Biochemist: Which surface of the target does this antibody Fv cover? The target is a YqcC-like domain-containing protein from Photobacterium.

Target sequence: MDCYEKTTHLLARLEQQLRAQGLWQHSPPSEEALASTEPFAIDTLTCAEWLQWIFLPRMYHLIEERLMLPTQFNIYPYVEESARLEPELAAVLPLIAELDDWLGGANQ

Starting design: VH: QVQLVQSGAEVKKPGASVKVSCKASGYSFTNKLINWMRQAPGQGLEWMGWIDASNGKTTYADKFQGRVTFTLDTSISTAYMELSRLRSDDTAVYYCARLDWLHRALAYWGQGTLVTVSS VL: DVVMTQSPLSLPVTLGQPASISCRSSQSLMDIFNLNFLHWYLQKPGQSPQLLIYLASNRASGVPDRFSGSGSGTDFTLKISRVEAEDVGVYYCMQTIQTPYTFGQGTKLEIK

The predicted pose of the binder on its target:
């Protein structure tokens, strides 16, 4: 499985978990919120919103355009901390760890 | 086809205000950021800020805070930029442009509006 | 504010020859996805700016493949492999990693 295929698989599983936990929204946030320049859009989006509306579309764009995937990737600490306030996020933590390990390991 | 059509050139006296319009077509206006830039004669481009057409929220560059106001009329898909207390160094071509949030790039620009401030 | 510095500011070029424009930022334009929020625009005489390159290296729709962008972090380059008469104008780099969005000073490309 090439790097794009495995990454696509992990992203699909993340989406499935977000849906299963009731964290998937059907209407997007405003473009003002999406255009935040703060890390993780922490000023305008929840962690679940950031995963759905920033992380996933950005990663799918990289895959669709065959661009280099992130190699210094570590979002687990942010999602773990966010799960203390949004407990439903705990269900995605194993997938987030898998993504971080896979993408970070590509540097090897 | 995405188009941004701006109002015509204006000549103003120092101390006056100017209101430039930017009419959008070819896309759903209410879900886009409209950015405003200006360019003084022979000078580079300067970002003034943006307005979110979905909710009216604005961001202004600090330099223009207090003098510039962005507004909308969604019924006619039009954004407005009003600059008050005009000075001669506000003479510039003013541009609107649509921001693509995914790339944060300005792919579609209006034709520009020359505002001349002279006594 | 992120300061964007272009060089050269004036670039006379012989038709058919390559051209190269440098853009340097006062801080990294790279996000956690390794995307560089650096864009290149061409403003032809009497026209609005037009997007040439987005995210450092991606050609916008309709841009000829003689234009290419490269670089990462704080140092970026726009290259034109063979300059044509229609390439005359002022080139700007722009960062969108954070507000206020800022442009380089511009590089005026002329045919000598």
């Amino acid at each position: 499985m090439d790097c794009y295929e495995k990454t696509t698989h992990l992203l699909a599983r993340l989406e499935q978990q977000l849906r299963a936990q009731g964290l998937w929204q059907h209407s997007p946030p405003s473009e003002e919120a999406l255009a935040s320049t703060e890390p993780f859009a922490i000023d305008t989006l929840t962690c679940a919103e950031w995963l759905q509306w920033i992380f996933l579309p950005r990663m799918y764009h990289l895959i669709e355009e065959r661009l280099m995937l992130p190699t210094q990737f570590n979002i687990y600490p942010y999602v773990e901390e966010s799960a203390r306030l949004e407990p439903e996020l705990a269900a995605v933590l194993p997938l987030i760890a898998e993504l971080d390990d896979w993408l970070g390991g590509a540097n090897q | 086809q995405v188009q941004l059509v701006q109002s015509g050139a204006e000549v103003k006296k120092p101390g006056a205000s100017v209101k430039v319009s930017c009419k959008a077509s070819g896309y759903s206006f209410t879900n886009k950021l409209i950015n405003w830039m200006r360019q003084a004669p022979g000078q580079g481009l300067e970002w003034m800020g943006w307005i979110d057409a979905s909710n009216g929220k604005t961001t202004y560059a600090d330099k223009f805070q207090g003098r510039v106001t962005f507004t909308l009329d969604t019924s006619i898909s039009t954004a407005y930029m009003e600059l008050s207390r005009l000075r001669s160094d506000d003479t510039a071509v003013y541009y609107c442009a649509r921001l693509d949030w995914l790339h944060r790039a300005l792919a579609y620009w209006g034709q520009g509006t020359l505002v001349t401030v002279s006594s | 504010d992120v300061v964007m510095t272009q060089s050269p500011l004036s670039l006379p070029v012989t038709l058919g020859q390559p051209a190269s424009i440098s853009c340097r930022s006062s801080q990294s334009l790279m996000d956690i996805f390794n995307l560089n929020f650096l864009h290149w625009y061409l403003q032809k005489p009497g026209q609005s700016p037009q997007l040439l390159i987005y995210l450092a290296s991606n050609r916008a729709s309709g841009v000829p493949d003689r234009f290419s962008g490269s670089g990462s972090g704080t140092d970026f380059t726009l290259k034109i492999s063979r300059v044509e008469a229609e390439d005359v104008g002022v080139y700007y780099c722009m960062q969108t990693i954070q507000t206020p969005y800022t442009f380089g000073q511009g590089t005026k490309l002329e045919i000598k």

Structural biologist: A patch of helices and loops, including the target's acidic Glu31 and Glu32 and a largely hydrophobic stretch from Trp50 to Leu62 that contains Arg58. Every structure and outcome here is computed, and none is measured. Binder residues carry VH or VL, numbered sequentially along each chain. Each step is compared with the template, the best design so far.

Biochemist: Take VH Leu33 to Asn with VL Ile97 to Leu. Is the predicted binding stronger, weaker or unchanged?

Structural biologist: Much weaker. VH Leu33 lies against target Glu31 and Glu32, while VL Ile97 only grazes target Thr37. The variant has no reliable placement. Losing the leucine's packing may matter, but the mutations aren't separated.

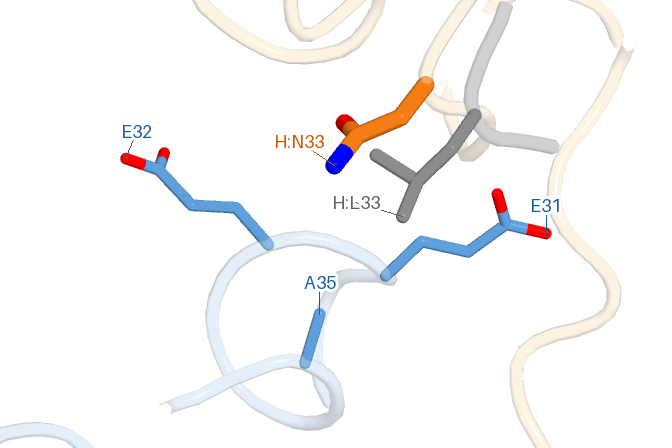
VH Leu33 to Asn, with the old side chain gray, the new one orange, and target Glu31, Glu32 and Ala35 blue. Here and below, any dashes link polar atoms that lie close in one sampled model; the text goes by what most predictions agree on, which may be fewer bonds.

Biochemist: True or false: VH Trp101 to Glu with VL Phe37 to Trp strengthens predicted binding.

Structural biologist: False; it is expected to weaken. VH Trp101 rests on target Glu31, Leu34 and Ile54, and VL Phe37 brushes target Arg58. The new pose is uncertain, though a glutamate would plausibly give up hydrophobic contact and repel target Glu31.

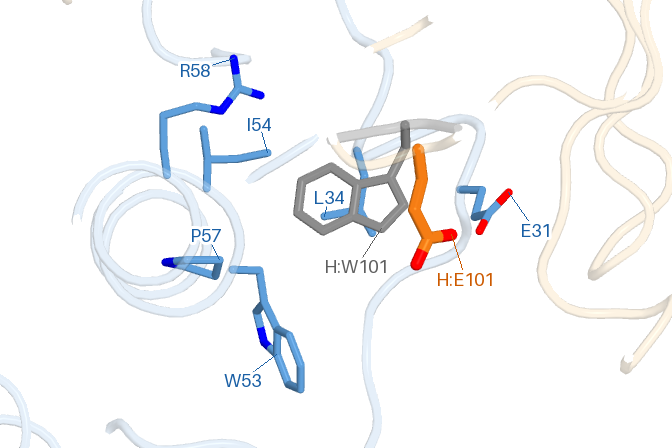
VH Trp101 to Glu, overlaid on the template's pose, with target Glu31, Leu34 and Ile54.

Biochemist: Is the VL Phe33 to Tyr variant expected to bind worse?

Structural biologist: Yes, far worse in the prediction. The phenylalanine sits among target Trp50, Phe55, Arg58, Met59, Pro70 and Phe73. Tyrosine gives no dependable pose; I infer that this mostly nonpolar pocket accommodates a hydroxyl poorly.

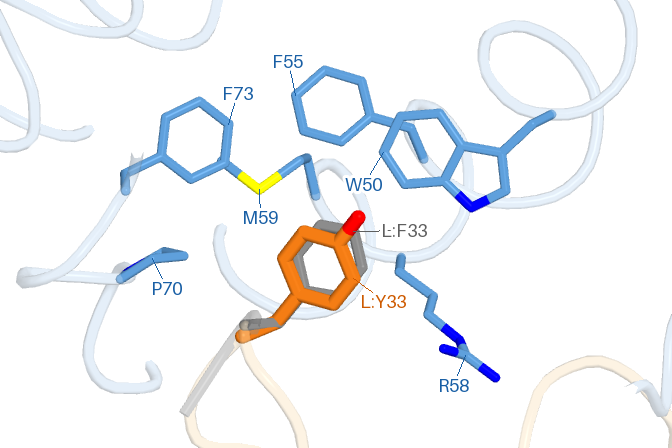
VL Phe33 to Tyr among target Trp50, Phe55, Arg58, Met59, Pro70 and Phe73.

Biochemist: What does VH Ser54 to Asn do to the computed affinity?

Structural biologist: Lowers it, so the starting design remains the template. The serine hardly reaches target Ser30 and the variant's pose is unsettled, so the contacts don't explain the loss.

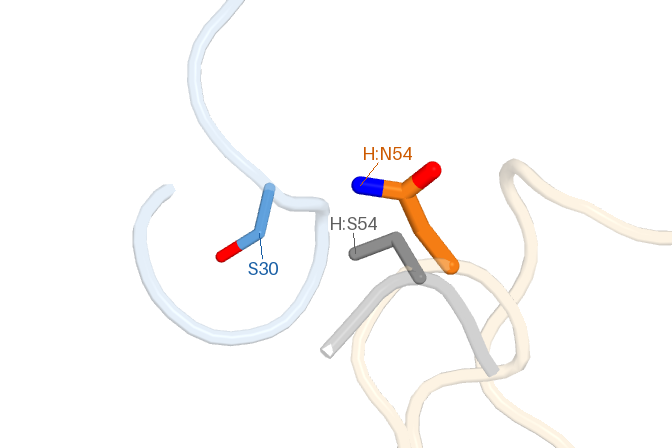
VH Ser54 to Asn beside target Ser30.

Biochemist: Sort VH Asp52 to Asn with VH Leu102 to Trp: stronger, weaker or no change?

Structural biologist: Predicted to be far stronger, and this becomes the template. VH Asn52 still touches target Glu32 but loses the aspartate's hydrogen bonds to the backbone of target Glu31 and Glu32. VH Trp102, like the leucine, lies against target Pro57, Arg58 and His61, its backbone hydrogen-bonded to that arginine. The broader ring may cover this surface better, though either mutation could be responsible.

Elsewhere, VH Asn31 gains a hydrogen bond to target Glu31 as VH Leu33 loses one. VH Arg104 meets target Ala35, while VH Trp101 leaves target Ile54 and VH His103 leaves target His61.

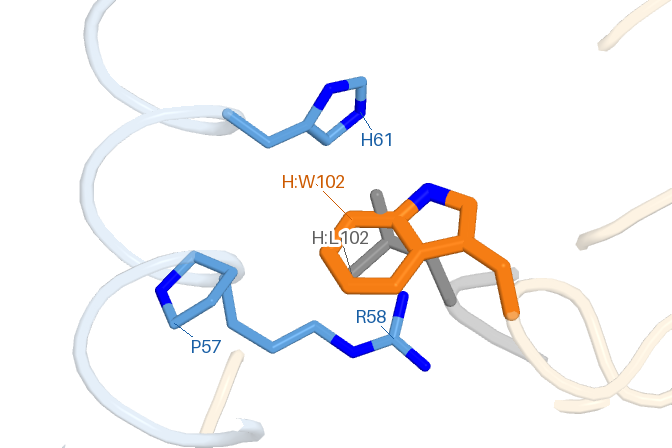
VH Leu102 to Trp with target Pro57, Arg58 and His61.

Biochemist: True or false: VH Asn31 to His with VL Asn34 to Trp improves modelled binding.

Structural biologist: False; modelled binding gets much weaker. VH Asn31 bonds to the backbone of target Glu31, and VL Asn34 skims the target loop from Met68 to Thr71. Tryptophan might crowd that loop, but without a trustworthy pose I can't assign blame.

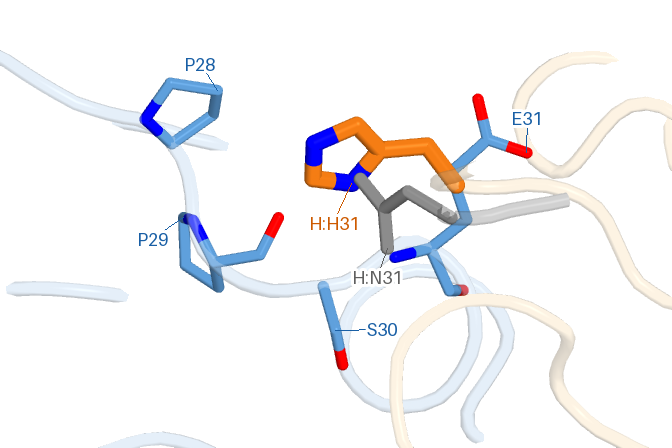
VH Asn31 to His, overlaid on the template's pose, with target Pro28, Pro29, Ser30 and Glu31.

Biochemist: Is VH His103 to Tyr with VL Thr96 to Ser going to bind worse?

Structural biologist: No, it is predicted to bind better, and both mutations join the template. Neither residue at VH 103 holds a steady target contact, and both at VL 96 just brush target Thr37. VH Asn55 gains a hydrogen bond to target Glu32, while VH Arg104 loses its bond to the backbone of target Ser36 and sits near the likewise positive target Arg58. These mixed shifts don't clearly explain the gain.

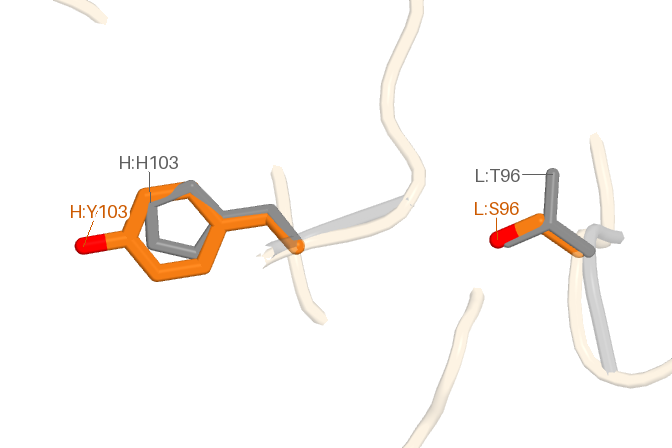
VH His103 to Tyr and VL Thr96 to Ser, with no target residue close enough to draw.

Biochemist: What does VH Asn31 to Pro do to affinity?

Structural biologist: Nothing meaningful; predicted affinity holds steady, and the template stays. Proline keeps the packing against target Glu31 but loses the hydrogen bond to its backbone, suggesting that bond is dispensable.

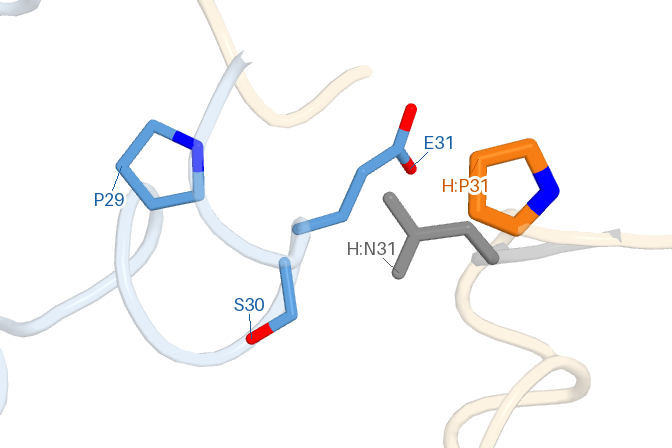
VH Asn31 to Pro near target Pro29, Ser30 and Glu31.

Biochemist: Where does VH Asn52 to Asp belong: stronger, weaker or no change?

Structural biologist: Stronger in the prediction, so the template takes back the starting aspartate. Both residues lie against target Glu32 and hydrogen-bond to it, the aspartate to its backbone. A carboxylate is a good partner for a backbone amide, which may outweigh the nearby like charge and the loss of VH Asn55's bond to that glutamate. This also points to VH Trp102 as the source of the earlier paired gain, although the background has changed.

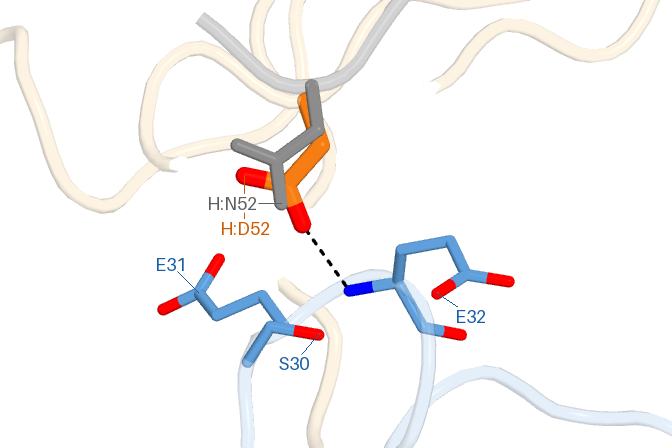
VH Asn52 to Asp with target Ser30, Glu31 and Glu32.

Biochemist: True or false: VH Lys57 to His with VL Phe33 to Trp strengthens computed binding.

Structural biologist: False; computed binding falls sharply. VH Lys57 leans on target Glu32, and VL Phe33 now nestles among target Trp50, Ile54, Phe55, Arg58, Met59 and Leu62. The variant can't be placed with confidence. Tryptophan may be too bulky for the pocket, and removing a positive charge beside the glutamate could also hurt.

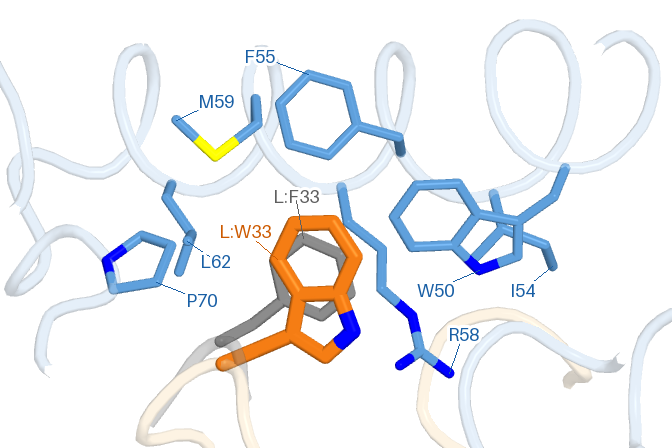
VL Phe33 to Trp among target Trp50, Ile54, Phe55, Arg58, Met59 and Leu62.

Biochemist: Should we expect VL Phe33 to Met with VL Phe37 to Arg to bind worse?

Structural biologist: Yes, the prediction is far worse. The new contacts are uncertain. Flexible methionine may fill the pocket less well than a flat ring, and since VL Phe37 grazes target Arg58, an arginine there could add repulsion.

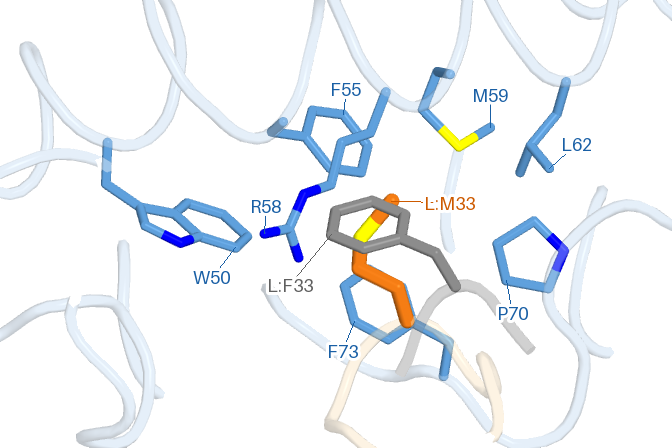
VL Phe33 to Met among target Trp50, Phe55, Arg58, Met59 and Leu62.

Biochemist: How does VH Arg104 to Asn affect affinity?

Structural biologist: It lowers predicted affinity greatly. The arginine lies along target Ala35 and Thr37, and no convincing pose emerges for asparagine. Removing a positive charge near target Arg58 might sound helpful, but the long side chain apparently gives more than it costs.

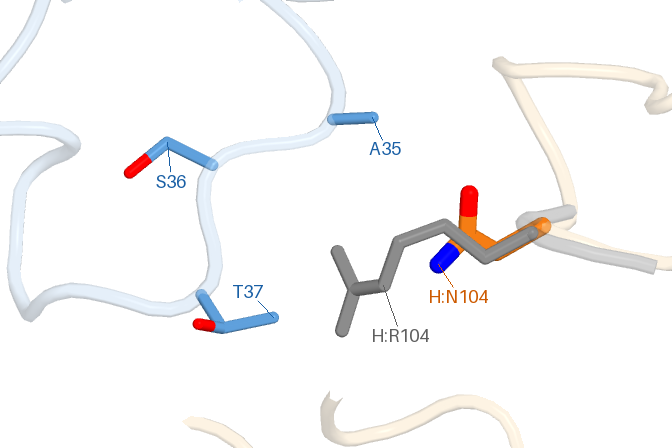
VH Arg104 to Asn beside target Ala35, Ser36 and Thr37.

Biochemist: Stronger, weaker or no change for VH Lys32 to Tyr with VH Ser54 to Glu?

Structural biologist: Much weaker, as modelled. VH Lys32 forms a salt bridge with target Glu31 that tyrosine cannot make, and VH Ser54 lightly touches target Ser30. The variant's pose is doubtful, but both mutations make the binder more negative beside an acidic patch, a plausible cause.

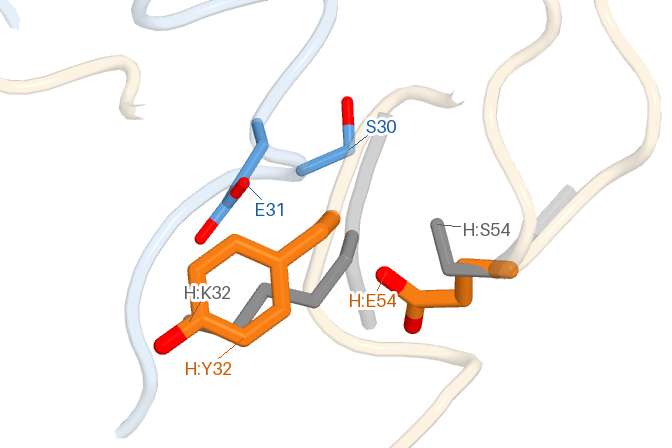
VH Lys32 to Tyr and VH Ser54 to Glu, overlaid on the template's pose, with target Ser30 and Glu31.

Biochemist: True or false: VL Phe33 to Gln strengthens predicted binding.

Structural biologist: False; it is expected to be far weaker. The complex isn't reliably defined, but a polar amide is probably a poor substitute for a ring against target Trp50, Phe55 and Met59.

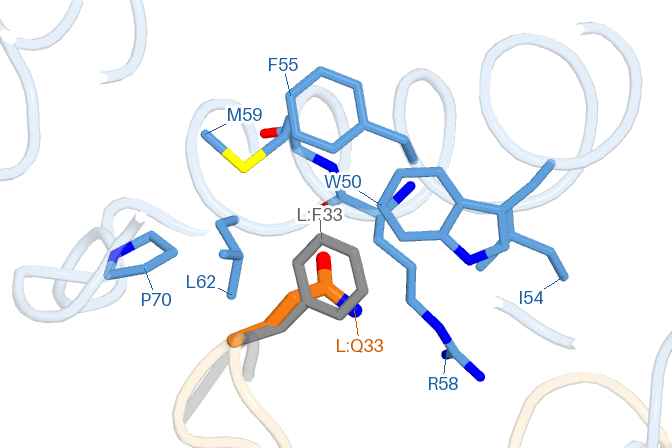
VL Phe33 to Gln, overlaid on the template's pose, with target Trp50, Phe55, Arg58 and Met59.

Biochemist: Does the VL Phe33 to Leu variant come out worse?

Structural biologist: Yes, predicted binding is far worse. Leucine keeps target Phe55 and Arg58 and reaches Pro70 and Phe73, but loses target Trp50, Ile54, Met59 and Leu62. Gains elsewhere, including VH Tyr103 against target His61, don't compensate. Hydrophobicity alone seems insufficient without the ring's size and shape.

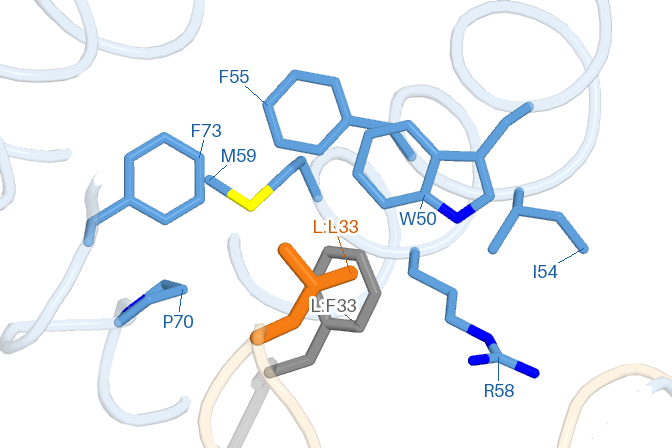
VL Phe33 to Leu among target Trp50, Ile54, Phe55, Arg58, Met59, Pro70 and Phe73.

Biochemist: What does VH Arg104 to Leu do to affinity?

Structural biologist: Computed affinity drops steeply. Leucine holds target Ala35 but not Thr37, and new contacts, such as VL Gln98 with target Thr37 and VH Asp52 with target Ser30, don't rescue it. With both a polar and a nonpolar replacement faring badly, arginine's reach or its guanidinium group probably matters.

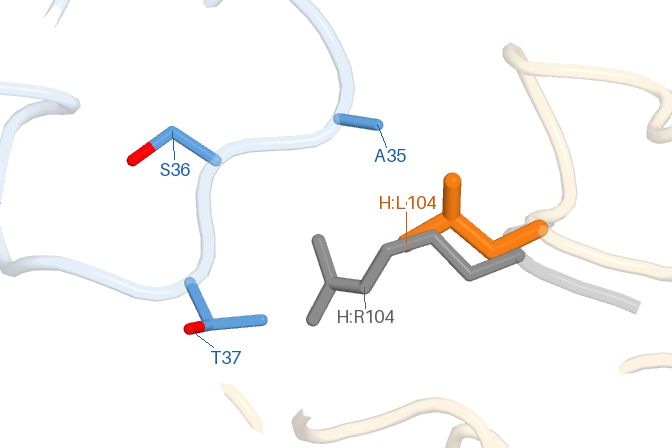
VH Arg104 to Leu beside target Ala35, Ser36 and Thr37.

Biochemist: Sort VL Phe33 to Tyr with VL Ile97 to Thr: stronger, weaker or no change?

Structural biologist: Predicted to be much weaker. Tyrosine retains target Phe55, Arg58 and Met59 but loses target Trp50, Ile54 and Leu62. Either residue at VL 97 scarcely meets target Thr37. Tyrosine is the likelier cause, given its earlier result alone.

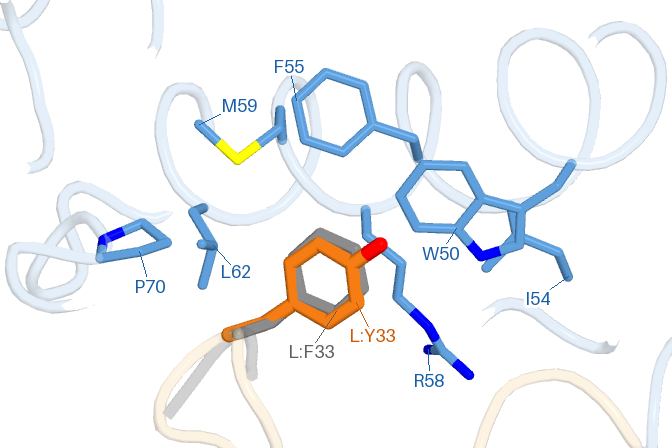
VL Phe33 to Tyr among target Trp50, Ile54, Phe55, Arg58, Met59 and Leu62.

Biochemist: Which design is best overall?

Structural biologist: The template carrying VH Leu102 to Trp, VH His103 to Tyr and VL Thr96 to Ser, with VH Asp52 as at the start. It is predicted to bind far better than the starting design, and its interface is modelled with confidence.

Its sequence: VH: QVQLVQSGAEVKKPGASVKVSCKASGYSFTNKLINWMRQAPGQGLEWMGWIDASNGKTTYADKFQGRVTFTLDTSISTAYMELSRLRSDDTAVYYCARLDWWYRALAYWGQGTLVTVSS VL: DVVMTQSPLSLPVTLGQPASISCRSSQSLMDIFNLNFLHWYLQKPGQSPQLLIYLASNRASGVPDRFSGSGSGTDFTLKISRVEAEDVGVYYCMQSIQTPYTFGQGTKLEIK

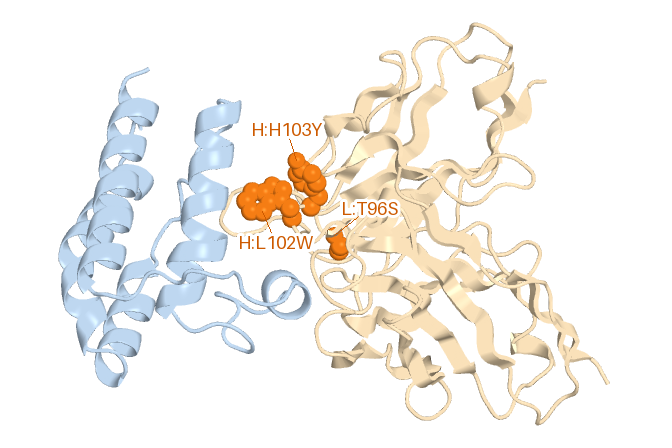
The whole final complex, target pale blue and binder pale orange, with side chains that differ from the start as orange spheres.

Biochemist: So what does this target want from a binder?

Structural biologist: The predictions favor phenylalanine at VL 33, in the pocket around target Trp50, Phe55 and Met59, and arginine at VH 104, along target Ala35 and Thr37. They prefer aspartate to asparagine at VH 52, against the backbone of target Glu32, and a small serine at VH 54.

Paired mutations give less certain support to tryptophans at VH 101, on target Leu34 and Ile54, and VH 102, over target Pro57, Arg58 and His61. The same goes for VH Lys32, Leu33 and Lys57, which offer positive charge and packing to the target's glutamates. VH Tyr103 and VL Ser96 are favored together for unclear reasons, and VH 31 tolerates proline.

The predictions argue against making VL 33 smaller, larger or more polar, against shortening VH Arg104 and, more tentatively, against adding glutamates near target Glu31.